# Changing a three-helix minibinder against tRNA(adenine(34)) deaminase, one mutant at a time

The target is tRNA(adenine(34)) deaminase from Alphaproteobacteria.

Target sequence: MNKINYMDLALKHAKKALIYNEVPIGALIVNESNNKILSLQHNKNLVNNSPINHAEILAIEEACNNLNSRYLNNTSIYVTLEPCLMCLAAISEARISKLYFGAYDNKKGATNDINNYFYKKNYYIPEIYGGINEMKCGKILTNFFTNLRKKNAR

Starting binder sequence: DQAEIEAKRANFQDVTNNLMADLKELRAKLEGSPNVEQKYLDLKSESEKLADEIDKLTKAKKIDLDKVASLLEKLFDMIIILEFEVEALEAQ

A model of the two together, with the target as the first chain:
Amino acid sequence: MNKINYMDLALKHAKKALIYNEVPIGALIVNESNNKILSLQHNKNLVNNSPINHAEILAIEEACNNLNSRYLNNTSIYVTLEPCLMCLAAISEARISKLYFGAYDNKKGATNDINNYFYKKNYYIPEIYGGINEMKCGKILTNFFTNLRKKNAR
Amino acid sequence: DQAEIEAKRANFQDVTNNLMADLKELRAKLEGSPNVEQKYLDLKSESEKLADEIDKLTKAKKIDLDKVASLLEKLFDMIIILEFEVEALEAQ
Repeated sequence: MNKINYMDLALKHAKKALIYNEVPIGALIVNESNNKILSLQHNKNLVNNSPINHAEILAIEEACNNLNSRYLNNTSIYVTLEPCLMCLAAISEARISKLYFGAYDNKKGATNDINNYFYKKNYYIPEIYGGINEMKCGKILTNFFTNLRKKNAR
Repeated sequence: DQAEIEAKRANFQDVTNNLMADLKELRAKLEGSPNVEQKYLDLKSESEKLADEIDKLTKAKKIDLDKVASLLEKLFDMIIILEFEVEALEAQ
């Protein structure tokens, strides 16, 4: 293997959410110092009966546990869908250095709000890169919601 | 709730079918790649056994939802590992 496509791996893992009819969102955290994957999670709102068990939250908790650290300095997070405000705040609190996201979320995506809110309040602000594998990340979500409508119509 | 159970049964069947289709596509990509072919052969038999067991469980009148989900996670993990290795070969 010459290079690991972390967004593609996060997206493949997002498909695991389909077993539970969860929205297929995946998150991966990698240690920039050694390229070790620290966590790989998918959305578990229904499985865990928890409105905050987004892929990003679960990935942060797993990575902190694996490092035995409450902070994730010198790490990157790859998320298949633009983080909402809750998850962006969690990423900031964990001091994750870089955020890569796939598809944009016009309804709940919060990365455009970061300068108006986080910067003025002295939150840690990651470098943010959107649109990574955007079409692939968007297609899995579109397919999921199309199929969900078909199942509910039966 | 019987309607919810039937929706989960149908979803398990759809996911299983899609995973086995993905495995079949990976076989076509392995032609002429002996370094990964042995791993494919090792996983193929176990994957087919898991898919058969999942099929039997999802067709049973009383379905064990937790066991089916667990078997599906195992099948998923096996196939994604192989998919990752095949893509590594294509990048060489």

Every structure and every effect on binding described here was computed, not measured by experiment.

## Mutant 1: Leu19 to Ala and Ala69 to Tyr

Leu19, in the binder's helix 1, became Ala, and Ala69, in its helix 3, became Tyr. Predicted binding was improved. Residue 19 had no steady contact with the target before or after. Ala69 had touched only the target's Tyr20, whereas Tyr69 packed against both Ile19 and Tyr20 of the target. The larger aromatic side chain probably helped by covering more of this greasy patch, though the two mutations were not separated. Elsewhere, the binder's Glu83 lost its salt bridge with the target's Lys12. Both mutations were carried into the new parent.

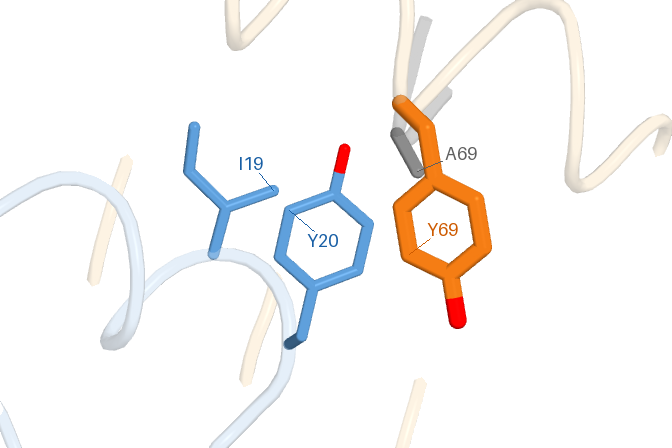
Ala69 to Tyr in the binder, with the old side chain in gray, the new one in orange, and the target's Ile19 and Tyr20 in blue. These views use one predicted model apiece and draw its polar contacts as dashes; some don't hold up in repeat predictions, and the text doesn't count them.

## Mutant 2: Asn11 to Met and Ile80 to Ser

Asn11 in helix 1 became Met, and Ile80 in helix 3 became Ser. Predicted binding was greatly reduced, and the parent was kept. In the parent, the side chain of Asn11 hydrogen-bonded to the backbone of the target's Leu18 and Ile19 and lay against its Asn21, while Ile80 packed on the target's Lys12. The model did not place the mutant reliably, so its new contacts cannot be read. Met cannot replace the hydrogen bonds of Asn, which may explain part of the loss; the small, polar Ser may also have contributed.

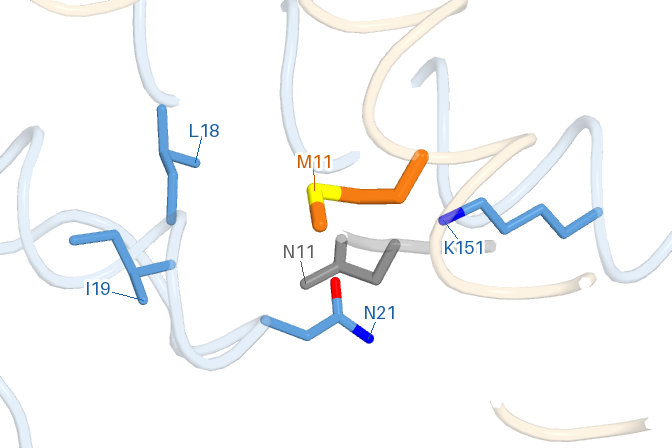
Asn11 to Met in the binder, shown with the target's Leu18, Ile19, Asn21 and Lys151.

## Mutant 3: Val15 to Ile and Ile80 to Asn

Val15 in helix 1 became Ile, and Ile80 became Asn. This pair was computed to be unfavorable, a plain loss rather than a drastic one, and neither mutation was kept. Ile15 still packed on the target's Leu18 and Ile19, as Val15 had. Asn80, however, made only marginal contact with the target's Lys12. The binder's Asn11 also lost its hydrogen bonds to the backbone of Leu18 and Ile19 and gained one to Lys151. The loss of those backbone hydrogen bonds is a plausible reason for the decline, but which mutation caused it is unclear.

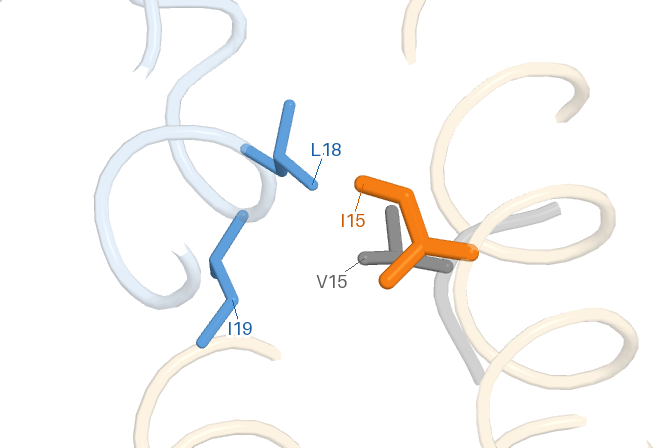
Val15 to Ile in the binder, shown with the target's Leu18 and Ile19.

## Mutant 4: Tyr69 to Trp and Phe76 to Ile

Two aromatic positions in helix 3 changed: Tyr69 became Trp, and Phe76 became Ile. Predicted binding was greatly reduced, so the parent stood. Trp69 kept its packing on the target's Tyr20 but lost Ile19. Ile76 still reached the target's Lys16 and Ile19 but no longer packed on Lys15. Both positions thus gave up part of their contact with the target, which probably contributed to the loss. How much each mutation cost cannot be told from this pair.

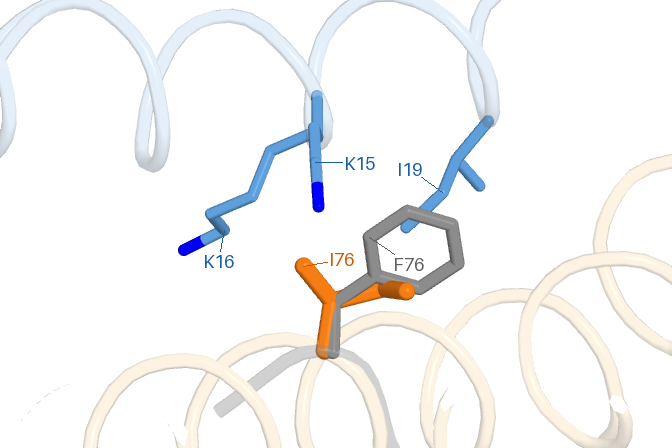
Phe76 to Ile in the binder, shown with the target's Lys15, Lys16 and Ile19.

## Mutant 5: Ile80 to Leu and Phe84 to Tyr

Further along helix 3, Ile80 became Leu and Phe84 became Tyr. Predicted binding was unchanged, and the parent was retained. The contacts had nonetheless moved. Leu80 packed on the target's Lys12, His13 and Lys16, where Ile80 had met Lys12 alone. Tyr84 kept the target's Leu9 and added Ile4 and Ile37. Against this, the binder's Asn11 lost its packing on the target's Asn21, and the binder's Lys29 came near the target's Lys12, a pairing of like charges. These losses may have offset the gains.

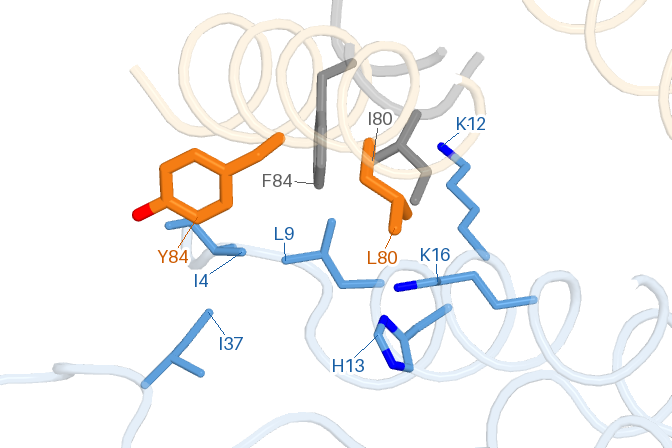
Ile80 to Leu and Phe84 to Tyr in the binder, shown with the target's Ile4, Leu9, Lys12, His13, Lys16 and Ile37.

## Mutant 6: Tyr69 to Trp and Asp77 to Trp

Tyr69 became Trp once more, this time alongside Asp77 to Trp, also in helix 3. The combination was computed to be highly unfavorable and was not carried forward. In the parent, Tyr69 packed on the target's Ile19 and Tyr20, and Asp77 formed a salt bridge with its Lys16. The mutant's placement was too uncertain to show what replaced those contacts. Trp has no negative charge with which to pair with Lys16, a likely part of the problem, although the change at 69 may have mattered as well.

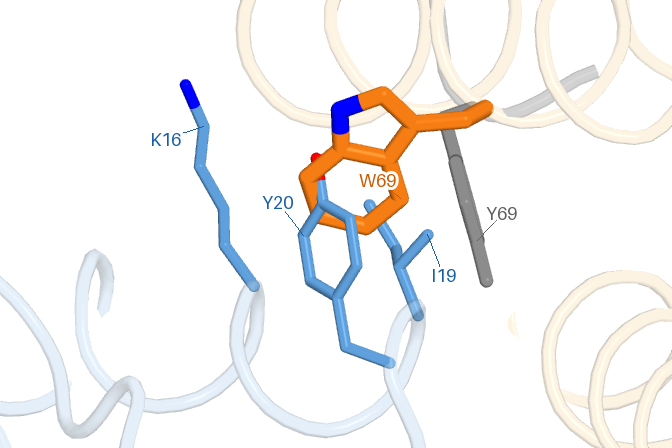
Tyr69 to Trp in the binder, with the mutant laid onto the parent's pose beside the target's Lys16, Ile19 and Tyr20.

## Mutant 7: Tyr69 to Phe and Glu87 to Lys

Tyr69 became Phe, and Glu87, near the far end of helix 3, became Lys. Predicted binding was greatly reduced, and the parent remained in place. Phe69 preserved the packing on the target's Ile19 and Tyr20. At position 87, Glu had formed a salt bridge with the target's Lys12 while sitting close to the like-charged Asp8. Lys87 paired with Asp8 instead, but gave up the bridge to Lys12. Placing a positive charge near a lysine-rich surface may have been costly, though the loss of Tyr69's hydroxyl cannot be excluded.

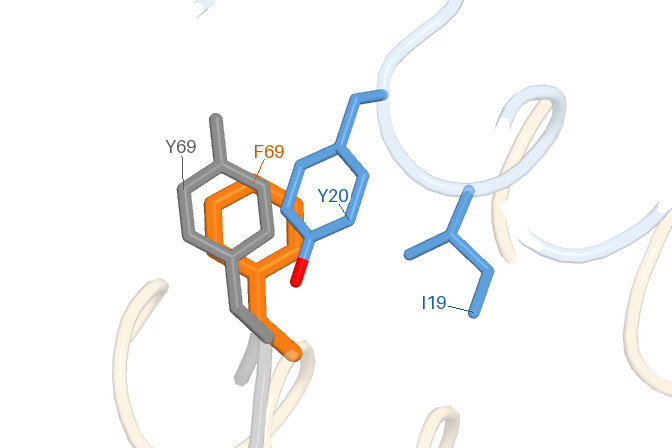
Tyr69 to Phe in the binder, shown with the target's Ile19 and Tyr20.

## Mutant 8: Glu83 to Tyr and Glu87 to Asn

Two acidic residues of helix 3 were replaced: Glu83 became Tyr, and Glu87 became Asn. Predicted binding was unchanged, and the parent was not replaced. Glu83 had packed on the target's Lys12 and bridged to its Lys15. Tyr83 instead packed on Asp8, Leu9 and Lys12 and hydrogen-bonded to Asp8 and to the backbone of Asn5, all in the target. Asn87 lost the salt bridge with Lys12 but packed on the target's Ile4. The new contacts may have compensated for the lost charge pairs.

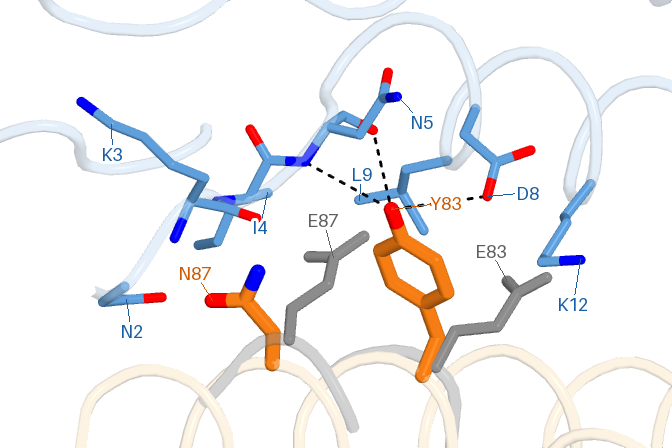
Glu83 to Tyr and Glu87 to Asn, with the old binder laid onto the new pose beside the target's Asn2, Lys3, Ile4, Asn5, Asp8, Leu9 and Lys12.

## Mutant 9: Phe12 to Glu and Tyr69 to Trp

Phe12 in helix 1 became Glu, together with Tyr69 to Trp. A large drop in predicted binding followed, and both mutations were set aside. Phe12 had made only slight contact with the target's Ile19, while Tyr69 packed firmly on Ile19 and Tyr20. No trustworthy arrangement emerged for the mutant, so its contacts offer no explanation. Glu puts a charge near the greasy Ile19, which may have been unfavorable, but Trp69 was present too and the two effects cannot be divided.

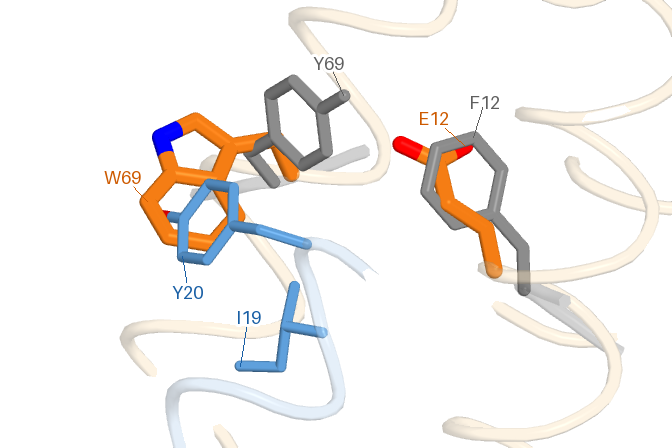
Phe12 to Glu and Tyr69 to Trp, with the mutant laid onto the parent's pose beside the target's Ile19 and Tyr20.

## Mutant 10: Leu72 to Ile and Phe76 to Trp

In helix 3, Leu72 became Ile and Phe76 became Trp. This was computed to be strongly unfavorable, leaving the parent as it was. Leu72 had packed on the target's Ile19, and Phe76 on its Lys15, Lys16 and Ile19. The mutant's predicted position was not dependable enough to follow these contacts. Both replacements were hydrophobic, so a loss of greasy character does not account for the result. The larger Trp may have fitted poorly, but Ile72 could share the blame.

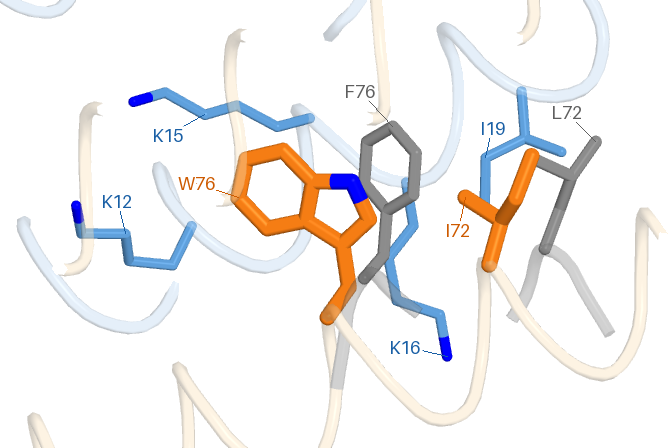
Leu72 to Ile and Phe76 to Trp in the binder, shown with the target's Lys12, Lys15, Lys16 and Ile19.

## Mutant 11: Leu72 to Val and Glu73 to Thr

Leu72 became Val, and its neighbor Glu73 became Thr. Predicted binding was greatly reduced; the parent was kept. Val72 still packed on the target's Ile19. Glu73 had done much more in the parent: it formed a salt bridge with the target's Lys16, hydrogen-bonded to Tyr20, and packed on Ile19 and Tyr20. Thr73 had only faint contact with those three residues. The loss of Glu73's charge and reach is the likelier cause, although Val72 was not tested separately.

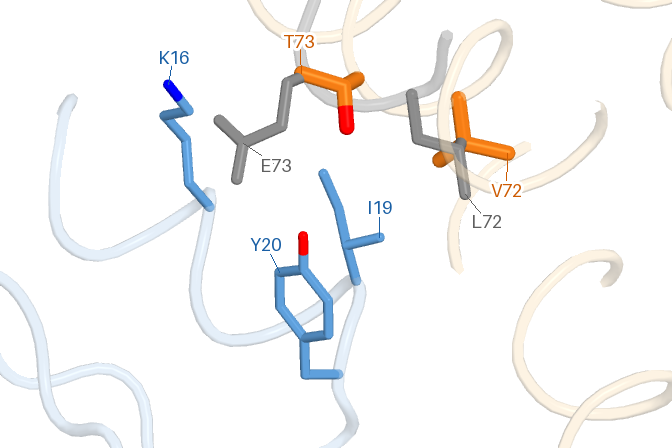
Leu72 to Val and Glu73 to Thr in the binder, shown with the target's Lys16, Ile19 and Tyr20.

## Mutant 12: Glu73 to Phe and Glu83 to Leu

Glu73 became Phe, and Glu83 became Leu, so helix 3 lost two negative charges. Predicted binding fell sharply, and the parent went forward without either mutation. Glu73 had paired with the target's Lys16, and Glu83 with its Lys15. The mutant could not be placed with confidence, so no new contacts can be described. Neither Phe nor Leu can form a salt bridge with lysine, which probably contributed, but the pair does not show which glutamate mattered more.

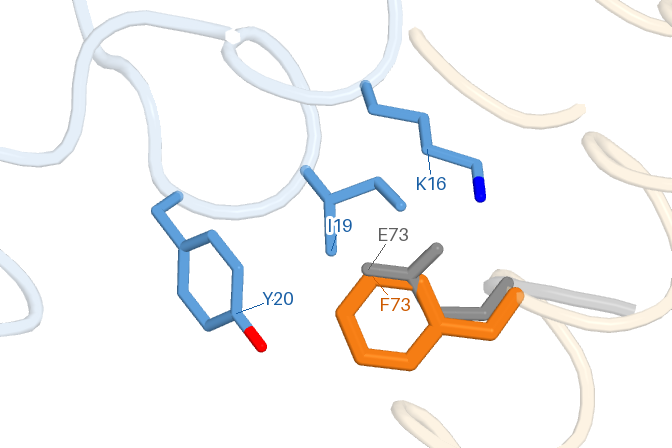
Glu73 to Phe in the binder, shown with the target's Lys16, Ile19 and Tyr20.

## Mutant 13: Asn11 to Glu and Phe76 to Trp

Asn11 in helix 1 became Glu, and Phe76 in helix 3 became Trp. The outcome was a large reduction in predicted binding, and the parent was unaltered. At stake were Asn11's hydrogen bonds to the backbone of the target's Leu18 and Ile19, and Phe76's packing on Lys15, Lys16 and Ile19. The model gave no reliable view of what followed. Glu is larger than Asn and charged, so it may have suited this site poorly; Trp76 may equally have been at fault.

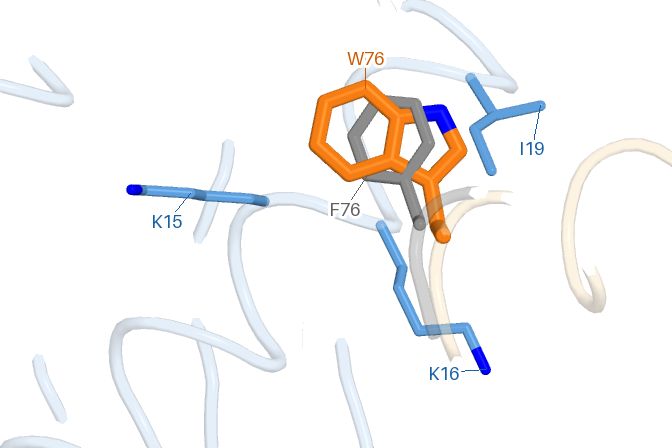
Phe76 to Trp in the binder, shown with the target's Lys15, Lys16 and Ile19.

## Mutant 14: Asp77 to Met and Ile80 to Leu

Asp77 became Met, and Ile80 became Leu. Predicted binding was greatly reduced, so neither mutation was adopted. Met77 had no lasting contact with the target, whereas Asp77 had formed a salt bridge with Lys16. Leu80 continued to pack on the target's Lys12. In helix 1, Asn11 gained a hydrogen bond and Asp14 a salt bridge, both with the target's Lys151, yet these did not rescue the mutant. The missing charge pair at 77 is the probable main cause, since Leu80 had been tolerated in mutant 5.

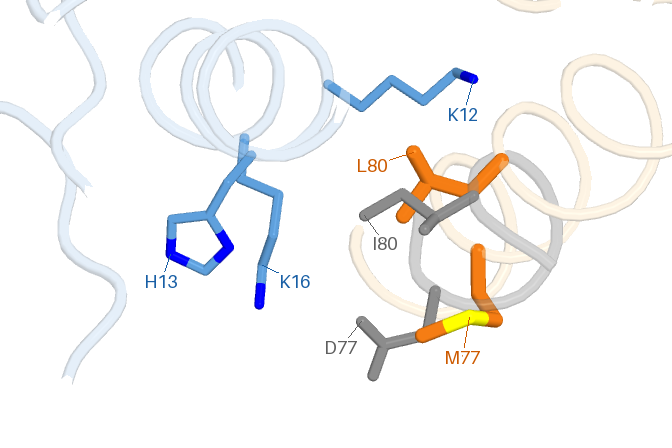
Asp77 to Met and Ile80 to Leu in the binder, shown with the target's Lys12, His13 and Lys16.

## Mutant 15: Phe12 to Leu and Ser45 to Thr

Phe12 in helix 1 became Leu, and Ser45 in helix 2 became Thr. Predicted binding was improved, and both mutations joined the parent. The contacts do not explain why. Leu12, like Phe12, only brushed the target's Ile19, and residue 45 had no steady contact with the target in either version. Any benefit might have come from within the binder, but that is a guess, and the two mutations were not separated.

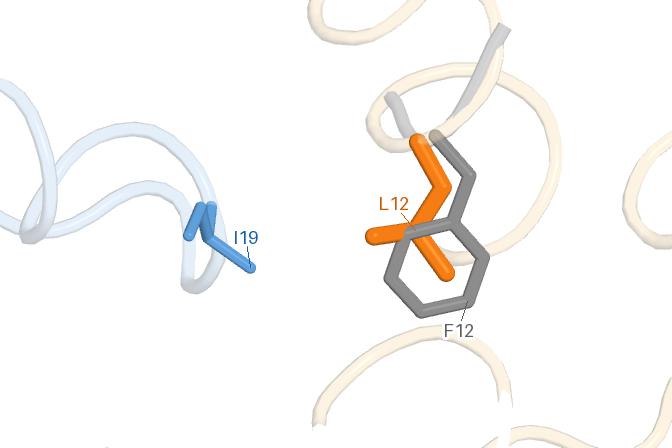
Phe12 to Leu in the binder, shown with the target's Ile19.

## Mutant 16: Glu73 to Arg and Glu87 to Arg

On the updated parent, two glutamates of helix 3, Glu73 and Glu87, both became Arg. This was computed to be highly unfavorable, and the parent was left unchanged. Glu73 had bridged to the target's Lys16, and Glu87 to its Lys12. The mutant's pose was too doubtful to interpret. Even so, Arg reverses the charge at both positions, so repulsion from the target's lysines is a reasonable inference for the loss.

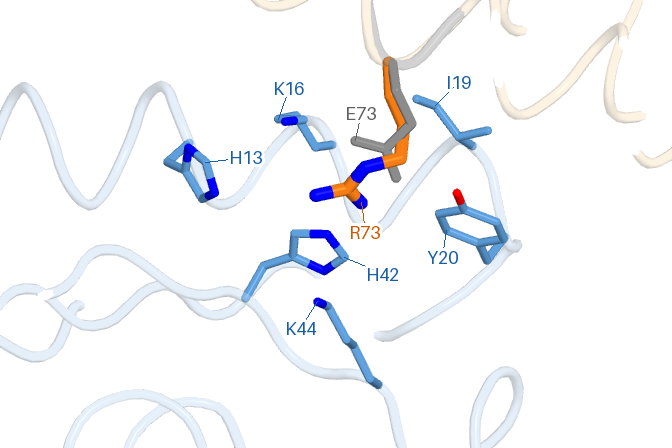
Glu73 to Arg in the binder, with the mutant laid onto the parent's pose beside the target's His13, Lys16, Ile19, Tyr20, His42 and Lys44.

## Mutant 17: Ile80 to Leu and Glu87 to Asp

Ile80 became Leu, and Glu87 became Asp. Predicted binding was reduced, plainly but not drastically, and the parent stayed. Leu80 packed on the target's Leu9 as well as Lys12. Asp87 kept both the salt bridge with Lys12 and the uneasy closeness to Asp8. The binder's Phe84, however, lost its packing on the target's Leu9 and Lys12. That loss may account for the decline, though the contacts do not show which mutation caused it.

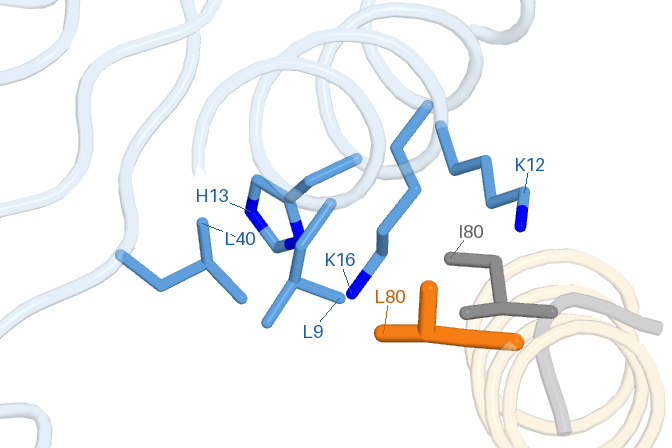
Ile80 to Leu in the binder, shown with the target's Leu9, Lys12, His13, Lys16 and Leu40.

## The best design

The best predicted binder was mutant 15, which differs from the start by Leu19 to Ala, Ala69 to Tyr, Phe12 to Leu and Ser45 to Thr.

Final binder sequence: DQAEIEAKRANLQDVTNNAMADLKELRAKLEGSPNVEQKYLDLKTESEKLADEIDKLTKAKKIDLDKVYSLLEKLFDMIIILEFEVEALEAQ

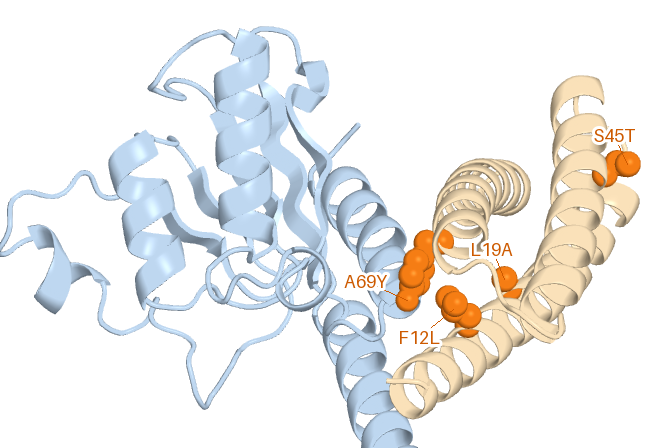
The whole final complex, with the target in pale blue, the binder in pale orange, and the side chains that differ from the start as orange spheres.

## What this target wants from a binder

The predictions favored a binder whose helix 3 matched the target's mix of greasy and positively charged residues. Position 69 called for an aromatic side chain over the target's Ile19 and Tyr20. Tyr was the best one seen; Trp appeared in three mutants that lost heavily, and Phe in one, always with a partner mutation. Leu72 and Phe76 were also best left alone, since even hydrophobic replacements there coincided with large losses.

Negative charge mattered most clearly at 73 and 77, facing the target's Lys16. No replacement tried at either position was tolerated. Positions 83 and 87 were more forgiving: Tyr83 with Asn87 left predicted binding unchanged. Positive charge at 87 is best avoided, as both mutants carrying it fared badly.

In helix 1, the predictions favored keeping Asn11, whose side chain hydrogen-bonded to the backbone of the target's Leu18 and Ile19; both Met and Glu accompanied large losses. Position 12 accepted Leu, while Glu appeared only in a poor mutant. At position 80, a hydrophobic residue looked safer than Ser or Asn, with Leu giving mixed results that depended on its partner. Because mutations came in pairs, these remain preferences to test singly, not settled rules.